At the heart of this site is an aspartate on a helix, which the starting antibody cups with the backbone of its CDR-H2 loop. The target is an HTH arsR-type domain-containing protein from Gammaproteobacteria, and the binder is an antibody Fv. Every structure and binding effect described here is a computed prediction, not a measurement.

Target sequence: MDSIESAKVLKELGHPERLRVFQELSDVGLEGITVGELRDRLKLNGSTLSNYLSNLVAVNLVVQVREGKSIRCTANYDTFDAAFDYIRRNCGKCPATY

Starting design: VH: EVQLVESGGGLVKPGGSLKLSCAASGFTFSDYYMSWVRQTPEKRLEWVAMIARYQGLAYYPDSVKGRFTISRDNAKNTLYLQMSSLRSEDTAMYYCARTTPDMYFDYWGQGTLVTVSS VL: DIQMTQSPASQSASLGESVTITCLASQTINGYLAWYQQKPGKSPQLLIYAASNLADGVPSRFSGSGSGTKFSFKISSLQAEDFVSYYCQQSLSDTLTFGGGTKLEIK

Co-folded model of the target and the binder:
Amino acid sequence: MDSIESAKVLKELGHPERLRVFQELSDVGLEGITVGELRDRLKLNGSTLSNYLSNLVAVNLVVQVREGKSIRCTANYDTFDAAFDYIRRNCGKCPATY
Amino acid sequence: EVQLVESGGGLVKPGGSLKLSCAASGFTFSDYYMSWVRQTPEKRLEWVAMIARYQGLAYYPDSVKGRFTISRDNAKNTLYLQMSSLRSEDTAMYYCARTTPDMYFDYWGQGTLVTVSS
Amino acid sequence: DIQMTQSPASQSASLGESVTITCLASQTINGYLAWYQQKPGKSPQLLIYAASNLADGVPSRFSGSGSGTKFSFKISSLQAEDFVSYYCQQSLSDTLTFGGGTKLEIK
């Protein structure tokens, strides 16, 4: 991941409600959750959640898979890790790790 | 005891394809990035693929991008390398390597030999 | 890509001596450097990570240092088993690269 991709990921997470959406998805785990269930948990209207999910999908932070009439959302942990790994590695004063 | 066991190497003609496998044991496979690293007949080490833990985010050098595909099956504790459009310069010993969070290779398999020759 | 220039390509030394191997990175790598040992017929083994940290079980006669673009690997009081090959590797970039290697030979 390069600086441009990392910056786009950070931009989308820098919004409090989109961060809240991502955190809820990450807490659910690899199985994910349907859009309807996510909406109910976050108490968001459908159009607002749809806009937030669209932004997160565009930067590959969320993956959506159609399941019949429902859409299942999962957090993309690999994209999240790659973006923050880029920042940490380009921090010249950050402690070395394993 | 961490073990990585590669298989699937052999003799293949230029333009051919080959799929390598690496069986992992002795650690939680899904917690680690995994890599393929090759060693040429000249003894140069070259990283050729890395895969993240969960969603299959993969990394390649330009020399193999578009020709090699790394994949993993976390349920089977197995790493794969699909190689296509093989060239003589792909001749090497191919190692499976466990990849630390800061992308060091802390455990290596014994390797599997790939020879690309007419 | 970040090029790693490792020197010397080969080095002769006697038991009990000390040797130093150098890697130069084509750009700053922020200490994201590993050193590997490879015995003939075997796979490489991690000796040092993050420029200076010994991997578990690695004898204290091995050490690493450096920052920025220049990194050094030192073996103090050479033992017979140390006359093998050594490689550096950077991990600052998502395109991981190795140095060309150093073969250490007994005089």

Numbering is sequential along each chain rather than following an antibody scheme. Binder residues carry the label VH or VL, and all others belong to the target. The cupped aspartate is Asp78. Nearby, CDR-H3 meets Arg88 and the tail residues Thr97 and Tyr98, while VL surrounds Arg89. Each step modifies the parent, meaning the best design so far.

## Step 1: VH Gln55 and VL Asp94

The variant with asparagine in place of VH Gln55 and tyrosine in place of VL Asp94 is predicted to bind about as tightly as the parent. The shorter amide loses glutamine's hydrogen bonds to the backbone of Ala75, Tyr77 and Asp78. The tyrosine gives up a salt bridge to Arg89 and a bond to Met1, but hydrogen-bonds to Asp85, while VH Asp102 pairs with Arg89. Gains may offset losses, and the parent stays.

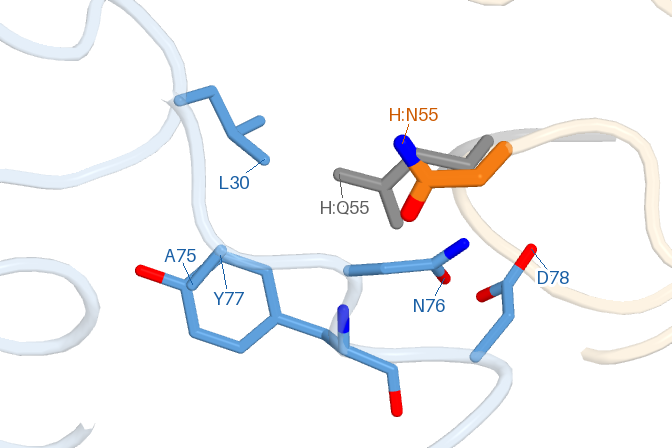
Asparagine in place of VH Gln55 near Ala75, Asn76, Tyr77 and Asp78; close-ups show the old side chain in gray, the new in orange and target residues in blue. Each close-up shows one of several predicted models, with close polar atoms joined by dashes; the discussion ignores those that don't recur across predictions.

## Step 2: VH Gln55 and VL Tyr32

Modeling suggests that, with leucine in place of VH Gln55 and asparagine in place of VL Tyr32, the binder loses a great deal of affinity. No reliable pose emerges. Leucine's side chain cannot hydrogen-bond to the target backbone, and asparagine lacks the ring that lay against Arg89 and reached Arg88. Either could be responsible, and both are dropped.

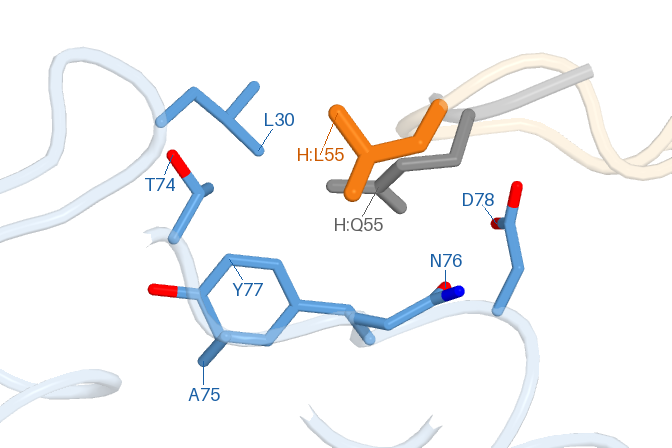
Leucine in place of VH Gln55, beside Ala75, Asn76, Tyr77 and Asp78.

## Step 3: VL Ser93

According to the prediction, aspartate in place of VL Ser93 makes the binder no better or worse at holding the target. Neither side chain at this CDR-L3 position makes steady contact, so the added charge apparently finds no partner. Serine stays.

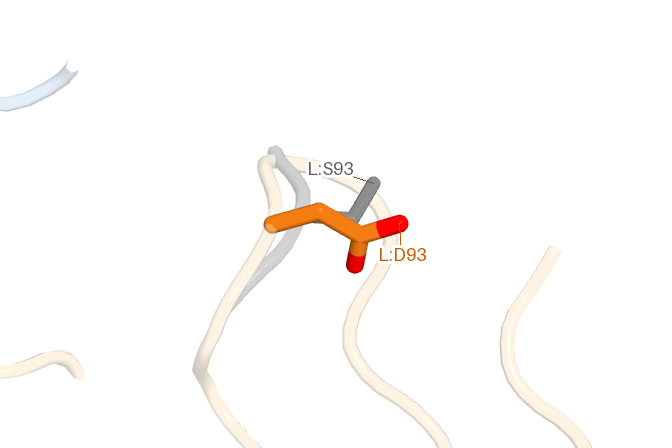
Aspartate in place of VL Ser93, with no target residue close enough to draw.

## Step 4: VH Ala52 and VH Pro101

With the parent as the baseline, leucine in place of VH Ala52 and histidine in place of VH Pro101 raise predicted affinity. Alanine touched only Asp78, whereas the longer leucine also reaches Ala82, a natural hydrophobic partner. Histidine, in CDR-H3, merely grazes Asp81, Asp85 and Arg88.

Elsewhere, VH Tyr33 gains a hydrogen bond to Asp85 and VH Tyr59 one to the Met1 backbone, though some contact with Tyr98 is lost. A closer fit along the helix may explain the gain. The changes share the credit, and both enter the new parent.

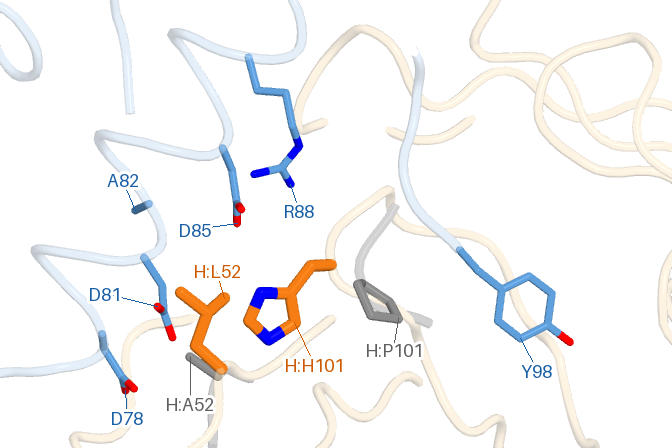
Leucine in place of VH Ala52 and histidine in place of VH Pro101, with Asp78, Asp81, Ala82, Asp85 and Arg88.

## Step 5: VL Asn53

Judged against the parent, methionine in place of VL Asn53 confers no appreciable change in predicted binding. This CDR-L2 position has no lasting contact before or after, so the hydrophobic side chain seems to have nothing to cover. It is not kept.

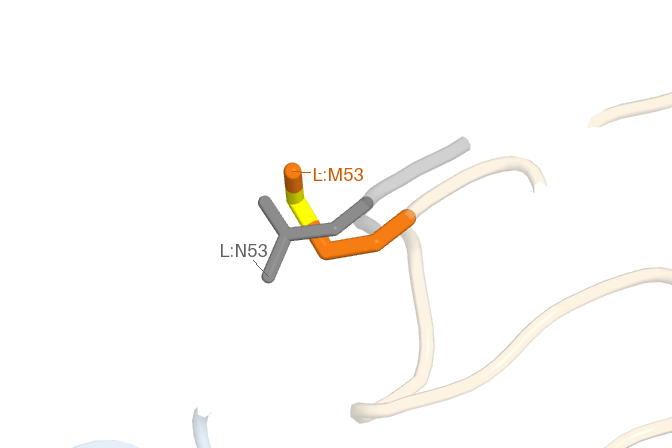
Methionine in place of VL Asn53, with no target residue within drawing range.

## Step 6: VH Tyr54 and VL Leu92

Phenylalanine in place of both VH Tyr54 and VL Leu92 is likely an improvement, going by the model. VH Phe54 rests on Leu30 and Tyr77 just as tyrosine did, whose hydroxyl had no target partner. VL Phe92 keeps the backbone hydrogen bond and packing with Arg89, and its broader ring extends to Asn90. That extra surface is a plausible source of the gain, although neither change is isolated. Both are carried forward.

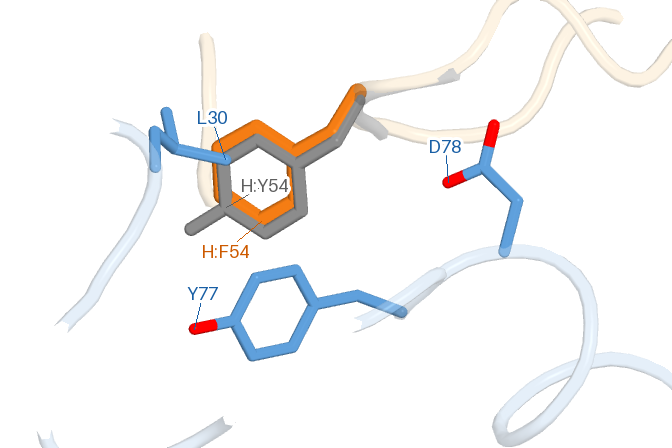
Phenylalanine in place of VH Tyr54, against Leu30, Tyr77 and Asp78.

## Step 7: VH Leu57 and VH Asp102

The variant with phenylalanine in place of VH Leu57 and glutamate in place of VH Asp102 is expected to bind far less tightly than the parent. The ring reaches Met1 and Ala82, but this position's backbone bond to Asp78 disappears, and VH Gln55 loses bonds to the backbone of Tyr77 and Asp78. Glutamate forfeits the Arg88 salt bridge and the hydrogen bonds to Thr97. The added bulk may distort CDR-H2, though both sites suffer. Neither change survives.

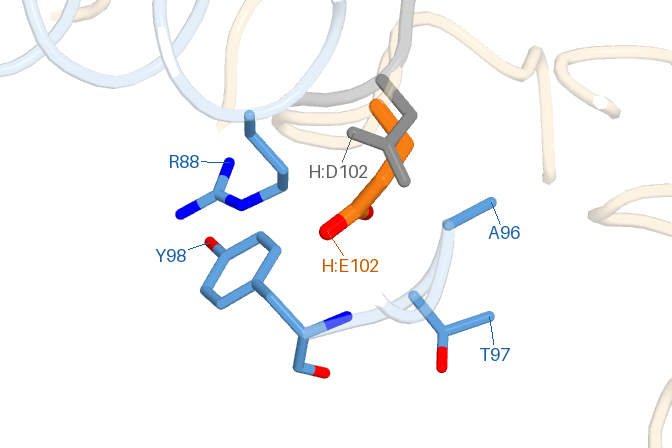
Glutamate in place of VH Asp102, near Arg88, Thr97 and Tyr98.

## Step 8: VH Arg53 and VH Phe54

Modeling suggests that tyrosine in place of VH Arg53, together with valine in place of VH Phe54, costs the binder much of its affinity. The complex has no dependable pose. Tyrosine cannot reproduce arginine's salt bridge to Asp81, and valine is probably too short to span Leu30 and Tyr77. The parent stands.

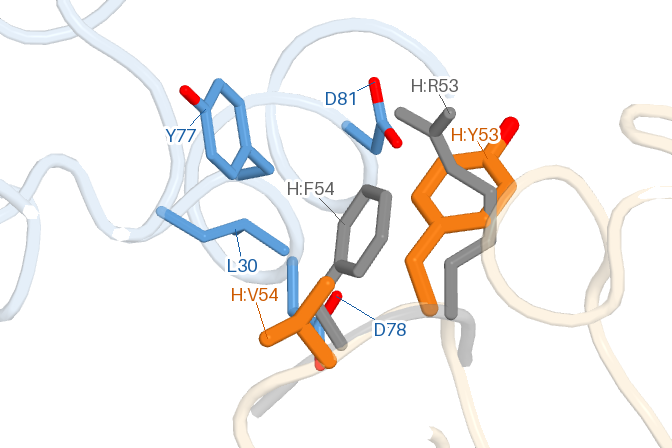
Tyrosine in place of VH Arg53 and valine in place of VH Phe54, with Leu30, Tyr77, Asp78 and Asp81.

## Step 9: VH Phe54 and VH His101

According to the prediction, tyrosine in place of VH Phe54 and phenylalanine in place of VH His101 make the binder worse at holding the target. The restored tyrosine has the same partners as before. VH Phe101 no longer brushes Asp81 and sets a nonpolar ring beside the charged Asp85 and Arg88. That mismatch may matter, but the contacts shift too little to say. The pair is discarded.

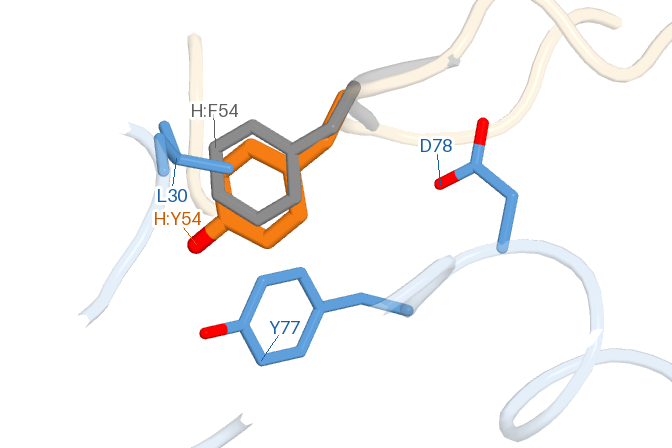
Tyrosine in place of VH Phe54, next to Leu30, Tyr77 and Asp78.

## Step 10: VH Leu57 and VL Phe92

Relative to the parent, glycine in place of VH Leu57 and glutamate in place of VL Phe92 sharply lower predicted affinity. The model cannot place this variant with confidence. Glycine removes the side chain covering Asp78 and may loosen the loop, while glutamate removes the ring lying on Arg89 and Asn90. A charge complementary to arginine does not rescue the pair, which is set aside.

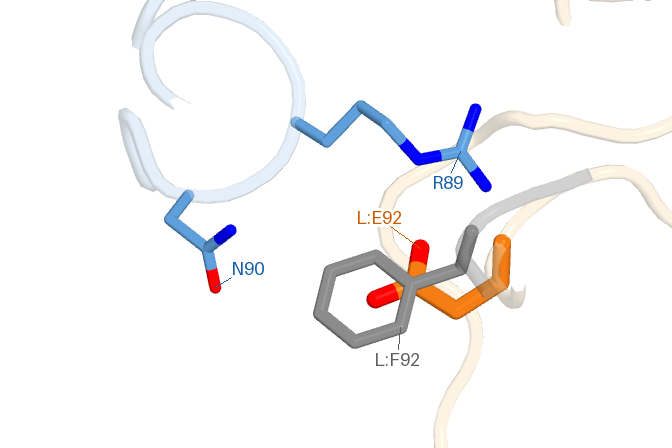
Glutamate in place of VL Phe92, beside Arg89 and Asn90.

## Step 11: VH Met103

Judged against the parent, glycine in place of VH Met103 confers improved predicted binding. Methionine only skimmed Arg89, and glycine makes no steady contact. VL Tyr32 gains a hydrogen bond to the Arg88 backbone, while VL packing on Ala96 and a bond from VH Asp102 to the Thr97 backbone disappear. These contacts do not clearly explain the gain, but removing an underused side chain may let CDR-H3 settle more comfortably. Glycine joins the parent.

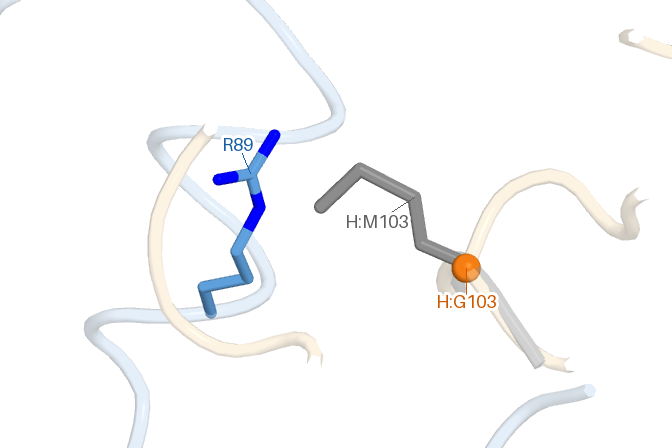
Glycine in place of VH Met103, near Arg89.

## Step 12: VH Phe54 and VH Leu57

Tryptophan in place of VH Phe54 with threonine in place of VH Leu57 is likely a setback in computed binding. The larger ring finds no partners beyond Leu30 and Tyr77. Threonine adds a hydrogen bond to Asp78, but VH Leu52 leaves Ala82 and VH Tyr59 loses its bond to Met1. One new bond apparently fails to repay a poorer fit nearby, and the parent is retained.

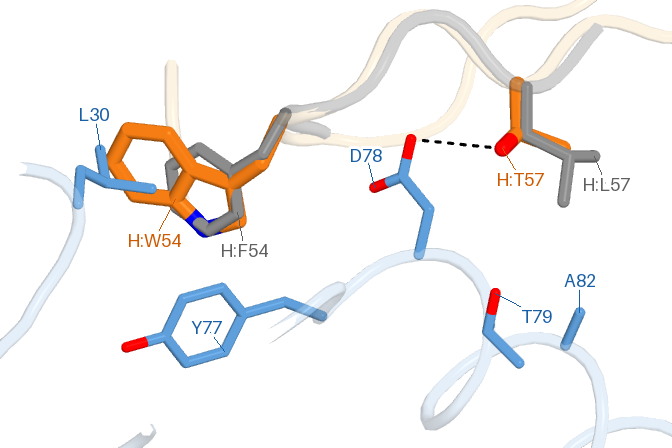
Tryptophan in place of VH Phe54 and threonine in place of VH Leu57, with Leu30, Tyr77, Asp78 and Ala82.

## Step 13: VH His101 and VH Asp102

The variant with lysine in place of VH His101 and glutamate in place of VH Asp102 may well bind as tightly as the parent, according to the model. Lysine forms a salt bridge with Asp81, which histidine only approached. Glutamate again loses the Arg88 bridge, and VH Thr100 and VH Asp106 lose their hydrogen bonds to Tyr98. Either lysine compensates, or glutamate costs little and the phenylalanine was the main problem in step 7. Neither change is adopted.

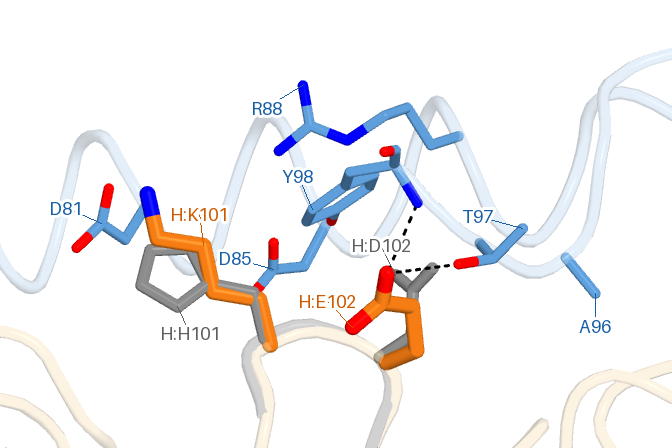
Lysine in place of VH His101 and glutamate in place of VH Asp102, among Asp81, Asp85, Arg88, Thr97 and Tyr98.

## Step 14: VH His101

Modeling suggests that, with phenylalanine in place of VH His101 as the only change, the binder loses affinity. The ring makes only glancing contacts, and neighboring VH Asp102 loses its packing and backbone bonds with Tyr98. This change could therefore account for step 9 by itself. Since histidine and lysine both appear acceptable, the charged surroundings probably favor a polar residue. Histidine remains.

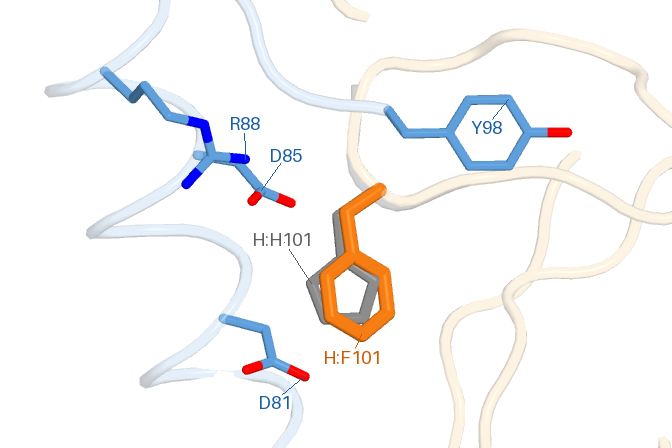
Phenylalanine in place of VH His101, near Asp81, Asp85, Arg88 and Tyr98.

## Step 15: VH Gln55

According to the prediction, glutamate in place of VH Gln55 makes the binder far worse at holding the target. No credible pose is found. Glutamate has nearly the same shape, but it lacks the amide's hydrogen-bond donor and brings a negative charge next to Asp78. Taken with the asparagine and leucine variants, this suggests that a neutral amide matters more than exact length. Glutamine stays.

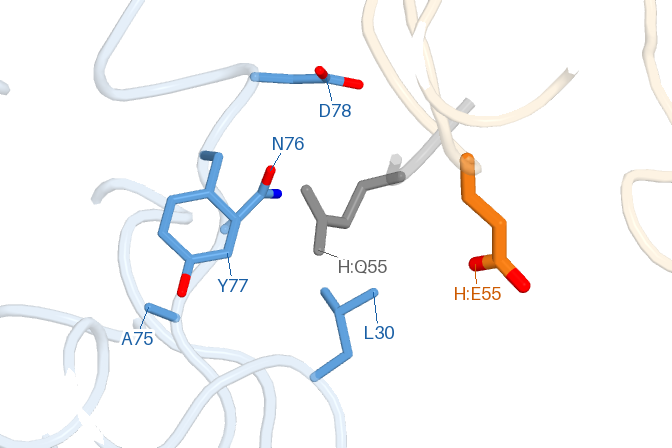
Glutamate in place of VH Gln55, facing Ala75, Asn76, Tyr77 and Asp78.

## Step 16: VL Tyr49

With the parent as the baseline, tryptophan in place of VL Tyr49 leaves predicted affinity about level. This framework position packs against Tyr98, and the larger ring adds Thr97. Meanwhile, VH Asp102 gains a salt bridge to Arg89 but comes close to the like-charged Asp85, and loses a bond to the Tyr98 backbone. The effects seem to cancel, so tyrosine is kept.

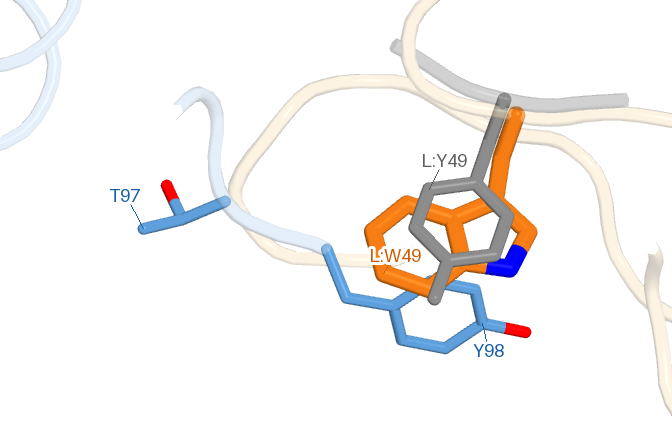
Tryptophan in place of VL Tyr49, alongside Thr97 and Tyr98.

## Step 17: VL Gly31 and VL Leu96

Judged against the parent, isoleucine in place of VL Gly31 and threonine in place of VL Leu96 confer diminished predicted binding. Isoleucine gains contact with Ala96, and the backbone of VH His101 bonds to Arg88 and Arg89. VL position 96 has no steady target contact in either form. These contacts do not explain the loss, which might lie in loop shape or VH–VL packing. Both changes are dropped.

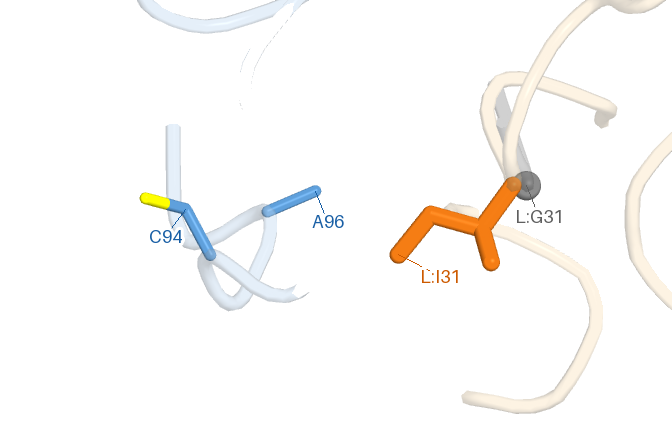
Isoleucine in place of VL Gly31, near Cys94 and Ala96.

## Step 18: VH Thr100

Isoleucine in place of VH Thr100 is likely a setback, as modeled. It still packs against Tyr98 but lacks the hydroxyl that bonded to that residue's backbone. VH Asp102 also lets go of Tyr98, and new bonds to Thr97 apparently do not make up for it. Threonine stays.

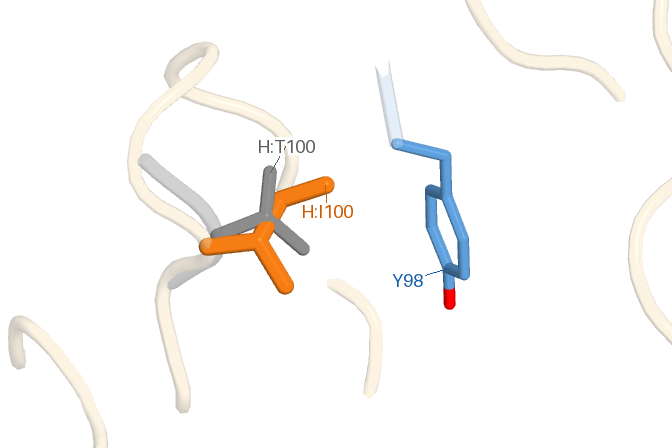
Isoleucine in place of VH Thr100, next to Tyr98.

## What the target wants

The best design overall is the one from step 11. It carries VH Leu52, VH Phe54, VH His101, VH Gly103 and VL Phe92, and is predicted to bind far better than the start, with a confidently modeled interface.

Final design: VH: EVQLVESGGGLVKPGGSLKLSCAASGFTFSDYYMSWVRQTPEKRLEWVAMILRFQGLAYYPDSVKGRFTISRDNAKNTLYLQMSSLRSEDTAMYYCARTTHDGYFDYWGQGTLVTVSS VL: DIQMTQSPASQSASLGESVTITCLASQTINGYLAWYQQKPGKSPQLLIYAASNLADGVPSRFSGSGSGTKFSFKISSLQAEDFVSYYCQQSFSDTLTFGGGTKLEIK

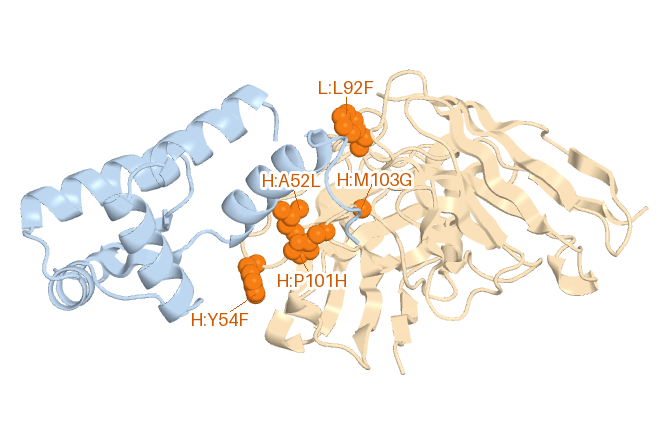
The final complex, with the target in pale blue, the binder in pale orange and side chains that differ from the start as orange spheres.

The predictions favor a CDR-H2 whose backbone, from VH Arg53 to VH Leu57, wraps Asp78. The preferred loop has a neutral amide at VH position 55, a positive charge at VH position 53 for Asp81, and an aromatic ring at VH position 54 for Leu30 and Tyr77. Leucines flank it at VH positions 52 and 57. Much of this evidence comes from paired changes.

In CDR-H3, the predictions favor a hydroxyl at VH position 100 for the Tyr98 backbone, a polar residue at VH position 101 and glycine at VH position 103, with VH Asp102 linking Arg88 to the tail. Around Arg89, the best design uses the rings of VL Tyr32 and VL Phe92 and the charge of VL Asp94, though the last appears replaceable.

The models argue against an acid at VH position 55 and against purely hydrophobic side chains at VH positions 100 and 101. Every variant that replaces VH Leu57 also fares worse, while the changes tried at the noncontacting VL positions 53 and 93 bring no predicted benefit.